The target is a bacterial acyl carrier protein, a small helical protein that carries growing acyl chains during biosynthesis. The site lies where the two ends of its chain come together, and mixes basic side chains, nonpolar patches and exposed backbone.

Target sequence: MESLRELKDRIRTLVAEQLGLDVAEVDPEANILDDLGADSLDVVELVMILEDEFDIEVPDEAAEAMRTIADFERYVAKQVA

The binder is an antibody Fv, which starts as: VH: EVQLVESGGGLVQPGGSLRLSCAASGFTLSSYAMTWVRQAPGKGLEWVSYINNVNGNIYYADSVKGRFTISRDNSKNTLYLQMNSLRAEDTAVYYCAREGQIGIYFFMDVWGQGTLVTVSS VL: DIQMTQSPSSLSASVGDRVTITCQASQDIETLLNWYQQKPGKAPKLLIYDASRLYTGVPSRFSGSGSGTDFTFTISSLQPEDIATYYCQQDYNIPYTFGQGTKVEIK

Co-folded model of the target and the binder:
Amino acid sequence: MESLRELKDRIRTLVAEQLGLDVAEVDPEANILDDLGADSLDVVELVMILEDEFDIEVPDEAAEAMRTIADFERYVAKQVA
Amino acid sequence: EVQLVESGGGLVQPGGSLRLSCAASGFTLSSYAMTWVRQAPGKGLEWVSYINNVNGNIYYADSVKGRFTISRDNSKNTLYLQMNSLRAEDTAVYYCAREGQIGIYFFMDVWGQGTLVTVSS
Amino acid sequence: DIQMTQSPSSLSASVGDRVTITCQASQDIETLLNWYQQKPGKAPKLLIYDASRLYTGVPSRFSGSGSGTDFTFTISSLQPEDIATYYCQQDYNIPYTFGQGTKVEIK
């Protein structure tokens, strides 16, 4: 079983890659829309990619609450813990 | 009304076994992660076990690992805790709890009233 | 495992007093901390989630704050029905862990 740290690192890498960012340059607490320049389509695509990669569902209410990379990391890690 | 009701507690000798039941009503048990939390007399809360609703992964506290088994029967909407090789330090009130969600935040939102397990010679 | 340390272990206060309870985590848990109330002979009841968010139906005299390792729970004006033991619980990693509890009594 992958450790929680390893899982979070994998999620962060995937999120950064989907947003066209270098994982080393990303502050996980930065706001994806306000600070990292993503638009609403980027967020939808990211949610879809995470759902597919981890075989999870992300309800609309959860997707709307995810504002930072850390939010995505925490939510996905919780779902597959 | 959303409700959890534990049963199956009682007095047992060290080395004995008990099975606790947690019957859910008002919601589908398999749609939520579920936990067992125990409380020794006059003491605080101690997490015991967890079952994830998405992937079915199961975790135990080190103090019970290898002796306790969490399971669920979806047809009866019931969670179980099989307790084997019981020790005096397992004496506690055992609660089952549902892990609820608001947005991306998780917490134990529904608890049963608990069932007492006493392990004594 | 993440250790949760509450302070104080017990306190006595008068009706109307401001009550403050602290909880310290042994490592950074971001804001992933919940507060529960347990009245004598009853199951725990959720009050606060994600350090500062008030759960539905919980009176506004209850509040929480903090992030990282240091967290505070406050009752702004203690009421007789607030006699209980209060527990913090981290939701950062399995195994979930609770603070040892803080017993609140009326003088």

Heavy- and light-chain residues carry the prefixes H: and L:, target residues carry none, and numbering runs sequentially along each chain. All structures and outcomes are computed rather than measured, with each change's effect inferred from the modeled interface.

At the outset, CDR-H2 hydrogen-bonds to the backbone of Gln79, Val80 and Ala81. In CDR-H3, H:Ile104 and H:Phe106 pack around Tyr75, while H:Glu99 and L:Asp91 form salt bridges with Lys78. The light chain also reaches Arg74 and Leu4. Each design is compared with the incumbent, the best so far.

H:Asn57→Tyr, in CDR-H2, renders the binder less potent at binding the target in the prediction. The asparagine hydrogen-bonds to the backbone of Ala81, the last target residue. With tyrosine, the complex cannot be placed reliably, so the new contacts are unknown. A long aromatic side chain may be a poor substitute for a short amide at this distance.

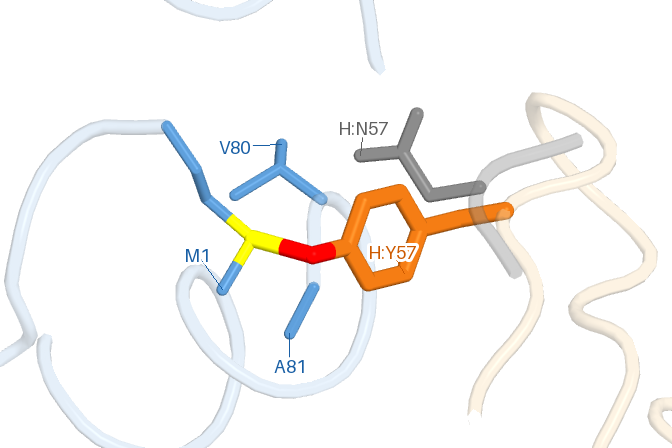
H:Asn57→Tyr near Met1, Val80 and Ala81, with the old side chain gray, the new one orange and target residues blue. The close-ups each come from a single predicted structure, whose polar contacts are dashed; some don't hold up in repeat predictions, and the text doesn't count them.

What the H:Asn57→Val variant is predicted to do to binding is reduce it sharply. Again, no dependable pose emerges. Valine is close to asparagine in size but has no hydrogen-bonding group on its side chain, which suggests that compactness alone is not enough beside Ala81.

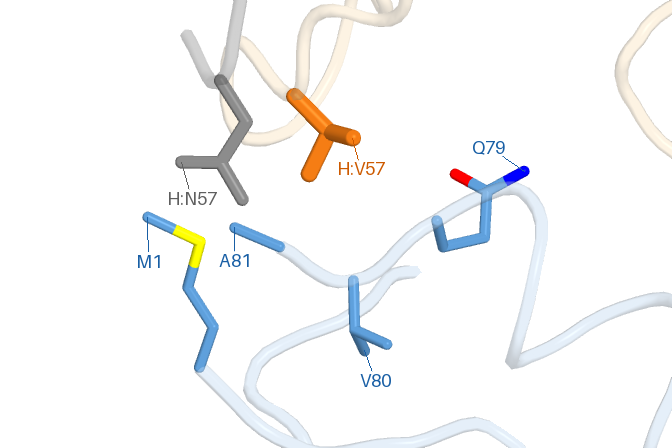
H:Asn57→Val beside Met1, Gln79, Val80 and Ala81.

Carrying L:Leu32→Glu in CDR-L1, the modeled complex appears about as stable as the incumbent. Leucine packs against Arg74, whereas glutamate forms a salt bridge with Lys8, and L:Asp91 gains a backbone hydrogen bond to Lys78. The new polar contacts may simply offset the lost packing. The starting design remains the incumbent.

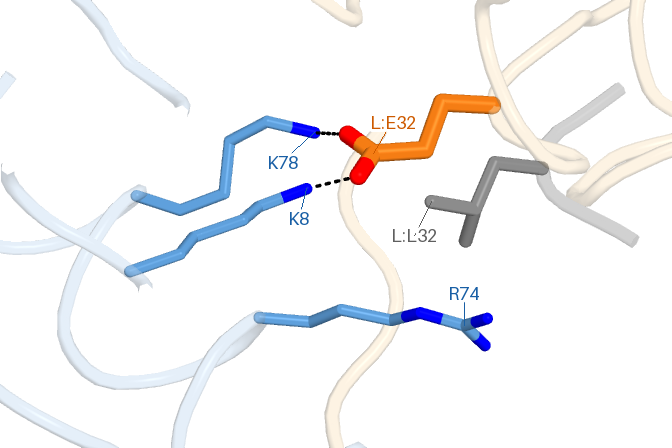
L:Leu32→Glu with Lys8, Arg74 and Lys78.

What is modeled next is L:Leu32→Tyr, and it appears to enhance binding. Tyrosine keeps the packing on Arg74, which gains a hydrogen bond from L:Thr31 and a salt bridge from L:Asp50. An aromatic ring makes a good flat partner for arginine and may hold it where these neighbors can reach it. H:Ile104 loses contact with Ala65 and L:Asn93 loses its packing on Leu4, apparently at an acceptable cost. This design becomes the incumbent.

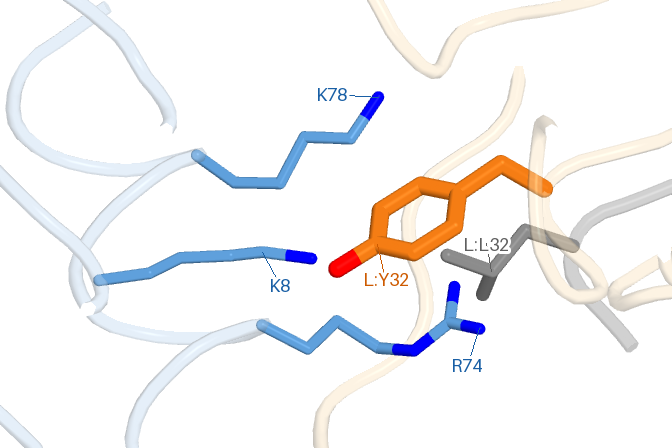
L:Leu32→Tyr with Lys8, Arg74 and Lys78.

Owing to H:Tyr59→Val and H:Phe106→Asp together, the complex is predicted to weaken greatly. In the incumbent, H:Tyr59 rests against Met1 and Ala81 and hydrogen-bonds to the Ala81 backbone, while H:Phe106 lies on Tyr75 and Lys78. The variant has no trustworthy pose. Losing two broad aromatic surfaces is a plausible cause, but their shares cannot be separated.

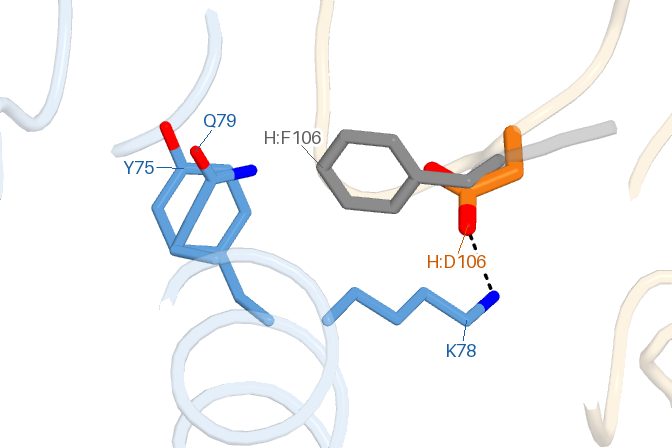
H:Phe106→Asp near Tyr75, Lys78 and Gln79.

For H:Gly103→Phe with L:Asp91→Arg, the computed verdict is a large loss. The glycine in CDR-H3 only grazes Glu61, Ala62, Ala65 and Tyr75, and the aspartate in CDR-L3 pairs with Lys78. The model settles on no clear arrangement for the variant. Phenylalanine could crowd the surface or distort the loop, and arginine would put a positive charge beside a lysine; either might be enough.

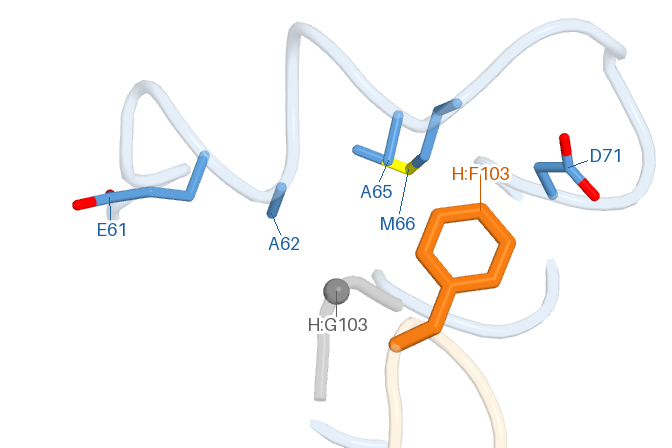
H:Gly103→Phe near Glu61, Ala62, Ala65, Met66 and Asp71.

Together, H:Asn55→Arg and L:Tyr32→Glu render the binder less potent, according to the model. The arginine gives up a hydrogen bond to the Val80 backbone for one to the Phe54 backbone, and packs on Val80. The glutamate still lies against Arg74 and forms salt bridges with it and Lys8. However, L:Glu30 loses its own bridge to Lys8 and sits near the like-charged Glu73, and H:Ile104 leaves Met66. Since glutamate earlier only matched leucine, which tyrosine surpassed, losing the ring probably contributes; the arginine's effect is not isolated.

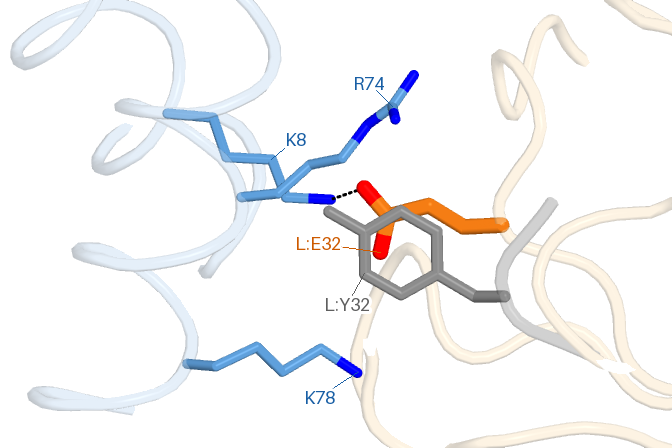
L:Tyr32→Glu with Lys8, Arg74 and Lys78.

What H:Asn57→Val does to predicted binding, now alongside L:Tyr32, is again to reduce it sharply. The incumbent's hydrogen bond to Ala81 gives way to a complex that cannot be positioned with confidence. The improved light chain evidently does not compensate for losing this amide.

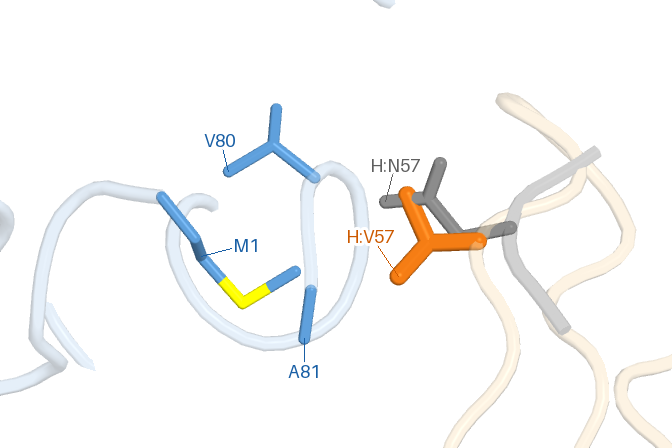
H:Asn57→Val beside Met1, Val80 and Ala81.

Carrying H:Ile104→Arg, the modeled complex appears far less stable than the incumbent. This CDR-H3 isoleucine nestles among Met66, Asp71, Arg74 and Tyr75, and no reliable pose is found for its replacement. Although Asp71 offers an opposite charge, the patch probably suits a compact hydrophobe better than a long cation, particularly with Arg74 next door.

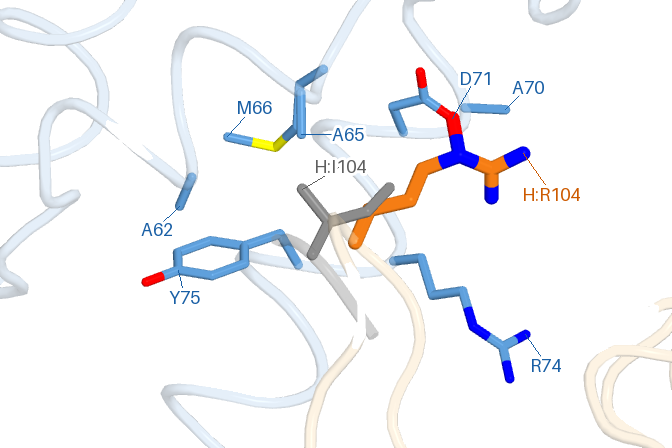
H:Ile104→Arg among Ala62, Ala65, Met66, Ala70, Asp71, Arg74 and Tyr75.

The next model carries L:Thr31→Ile in CDR-L1, which appears to impair binding severely. Threonine hydrogen-bonds to Arg74; isoleucine, similarly branched but lacking the hydroxyl, makes no lasting target contact. H:Tyr105 also loses its packing on Arg74, and a hydrogen bond gained between H:Asn52 and the Gln79 backbone does not make up the difference. The hydroxyl may help organize the whole cluster around the arginine.

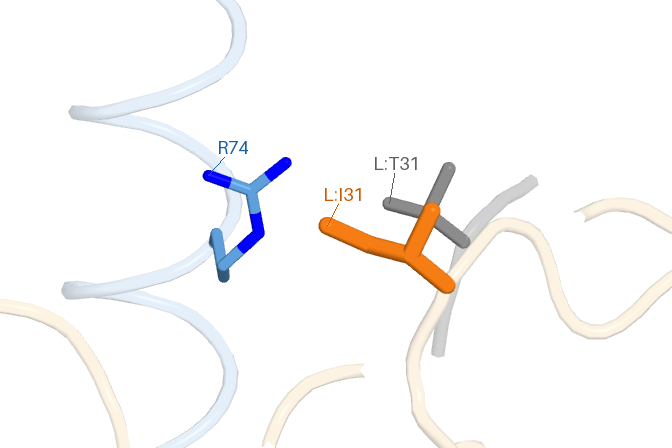
L:Thr31→Ile beside Arg74.

Owing to H:Tyr105→Asp in CDR-H3, the complex is expected to weaken. Tyrosine packs on Arg74, and aspartate forms a salt bridge with it instead. An ion pair must repay the cost of stripping water from both charges, and Arg74 already has L:Asp50 as a partner. A ring against its side chain seems worth more than a second carboxylate.

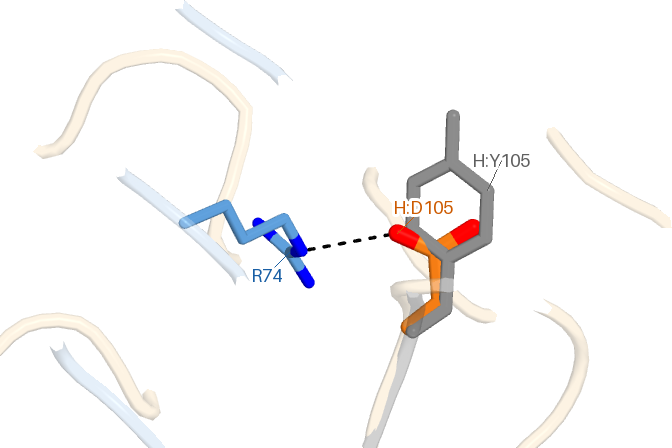
H:Tyr105→Asp beside Arg74.

For H:Phe106→Tyr with L:Tyr92→Asn, the predicted verdict is a heavy loss. The phenylalanine contacts Tyr75 and Lys78, and the CDR-L3 tyrosine contacts Leu4; the variant's placement is too uncertain to read. The added hydroxyl might fit badly, or the small, polar asparagine might leave Leu4 uncovered. This pair cannot tell us which.

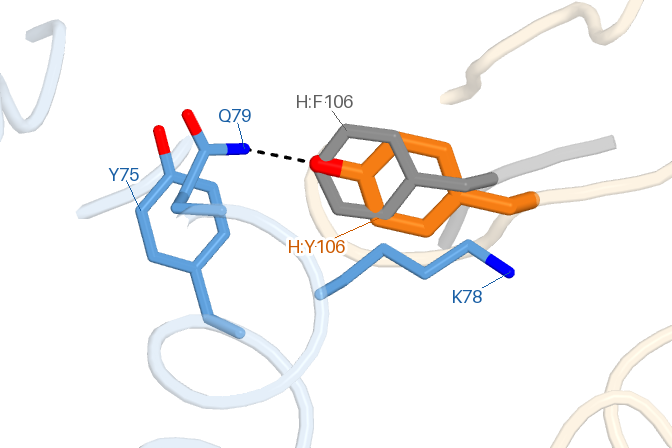
H:Phe106→Tyr near Tyr75, Lys78 and Gln79.

H:Tyr105→Arg with L:Asp50→Trp renders the binder much less potent in the prediction. Both original residues engage Arg74, the tyrosine by packing and the CDR-L2 aspartate by a salt bridge. No convincing pose survives. Removing the counter-charge while bringing in another positive charge probably makes this region inhospitable to Arg74, though neither replacement is tested alone.

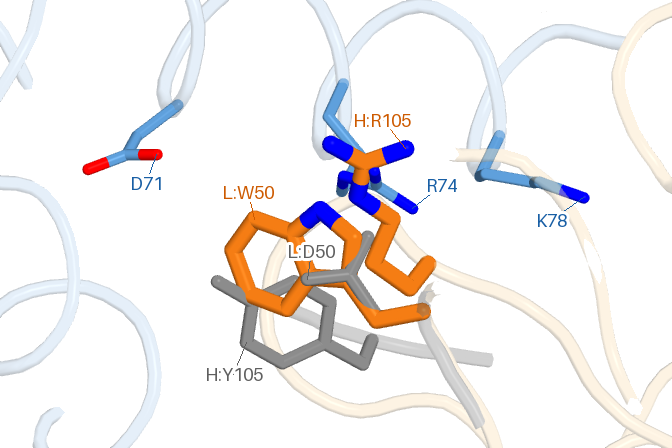
L:Asp50→Trp and H:Tyr105→Arg laid onto the earlier design's pose, with Asp71, Arg74 and Lys78.

What the variant with H:Gln101→Glu and L:Asn93→Asp does to computed binding is improve it. H:Gln101 only brushes Ala62 and Tyr75, and the glutamate is equally peripheral, near Tyr75 and Gln79. In CDR-L3, the aspartate packs on Leu4, which the asparagine hardly reaches. Meanwhile L:Glu30 comes close to the like-charged Glu29 and Glu73. These contacts explain little, although extra negative charge may suit the site's lysines and arginines. Neither replacement can claim the credit alone, and both enter the new incumbent.

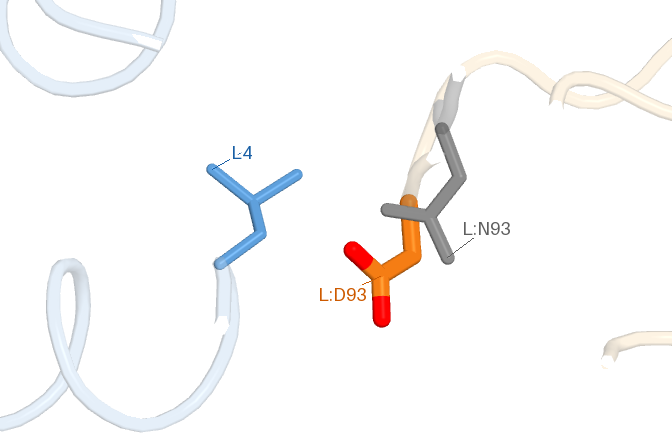
L:Asn93→Asp beside Leu4.

Carrying L:Ile94→Phe in CDR-L3, the modeled complex appears more stable than the incumbent. Isoleucine makes no consistent contact with the target, whereas the longer phenylalanine reaches Leu4. L:Glu30 also gains a salt bridge with Arg12, and L:Tyr32 now packs on Lys8. Covering the leucine with a nonpolar ring may settle the light chain against the target's first helix. This design takes over as incumbent.

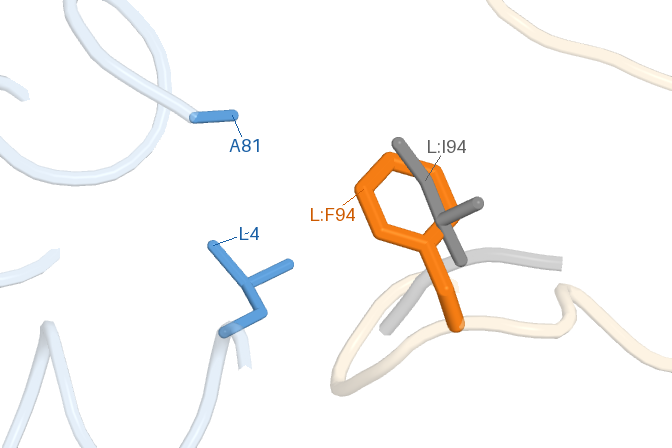
L:Ile94→Phe with Leu4 and Ala81.

Modeled next is H:Ala33→Ser in CDR-H1, and it appears to leave binding essentially unaffected. Neither side chain keeps any contact with the target, so the added hydroxyl has no evident partner there. The incumbent keeps its alanine.

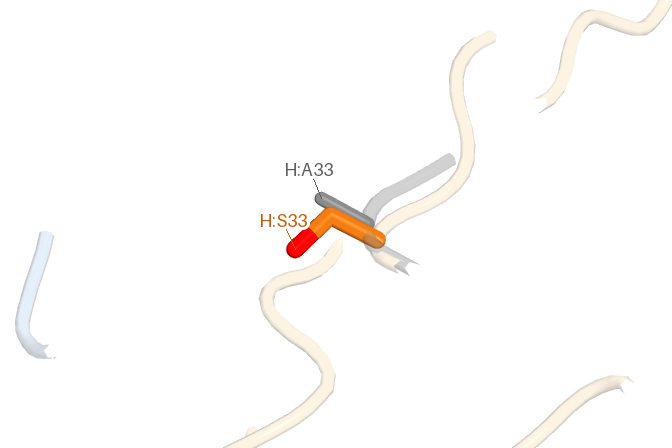
H:Ala33→Ser, with no target residue close enough to be drawn.

Owing to H:Asn57→Trp and L:Asp50→Ser, the complex is predicted to weaken markedly. The pose shifts: tryptophan packs on Leu7 in place of the asparagine's hold on Ala81, and serine leaves Arg74 without that salt bridge. H:Asn55 loses its hydrogen bond to Val80, and H:Tyr59 moves from Ala81 to Leu4 and the Ala77 backbone. The new contacts seem a poor exchange for the grip on the target's tail and on Arg74, though the blame cannot be divided between the replacements.

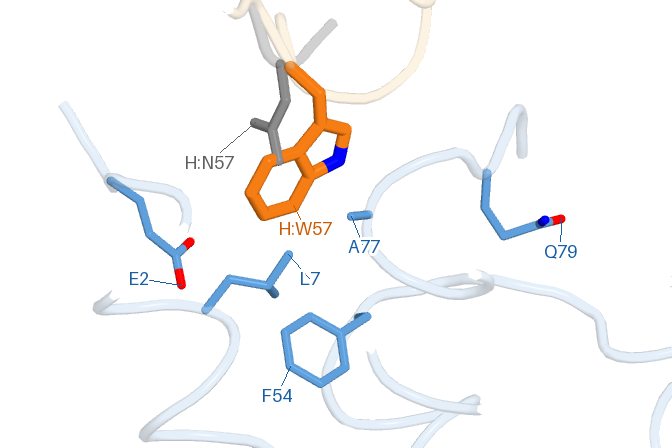
H:Asn57→Trp, with the old binder laid onto the new pose, near Glu2, Leu7, Phe54, Ala77 and Gln79.

The best design overall carries L:Leu32→Tyr, H:Gln101→Glu, L:Asn93→Asp and L:Ile94→Phe. Its predicted binding is far better than that of the starting design, although the modeled interface is only moderately certain.

Final sequence: VH: EVQLVESGGGLVQPGGSLRLSCAASGFTLSSYAMTWVRQAPGKGLEWVSYINNVNGNIYYADSVKGRFTISRDNSKNTLYLQMNSLRAEDTAVYYCAREGEIGIYFFMDVWGQGTLVTVSS VL: DIQMTQSPSSLSASVGDRVTITCQASQDIETYLNWYQQKPGKAPKLLIYDASRLYTGVPSRFSGSGSGTDFTFTISSLQPEDIATYYCQQDYDFPYTFGQGTKVEIK

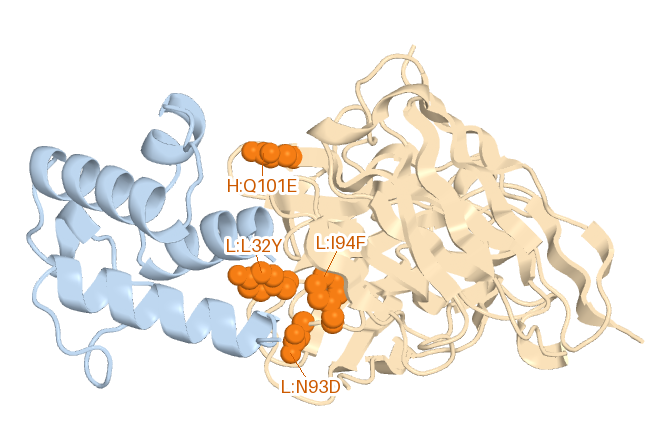
The whole final complex, with the target pale blue, the binder pale orange and the side chains that differ from the start as orange spheres.

The predictions favor a binder that surrounds Arg74 with complementary chemistry: aromatic rings at L:32 and H:105, a hydroxyl at L:31 and, on evidence from paired replacements, a carboxylate at L:50. At the target's tail, they favor keeping the CDR-H2 backbone hydrogen bonds, above all from the short amide of H:Asn57, supported by H:Asn55 and H:Tyr59. The patch around Met66 and Tyr75 suits a hydrophobic residue at H:104, with H:Phe106 alongside and the acidic H:Glu99 pairing with Lys78. Leu4 rewards an aromatic side chain that can reach it from L:94, while the acids at H:101 and L:93 are supported only as a pair.

The predictions argue against bulky or nonpolar replacements at H:57, against removing the hydroxyl at L:31, and against trading aromatic packing on Arg74 for a salt bridge. Every design that adds an arginine also fares worse, though only at H:104 is that change isolated, so extra positive charge near Arg74 and Lys78 looks best avoided.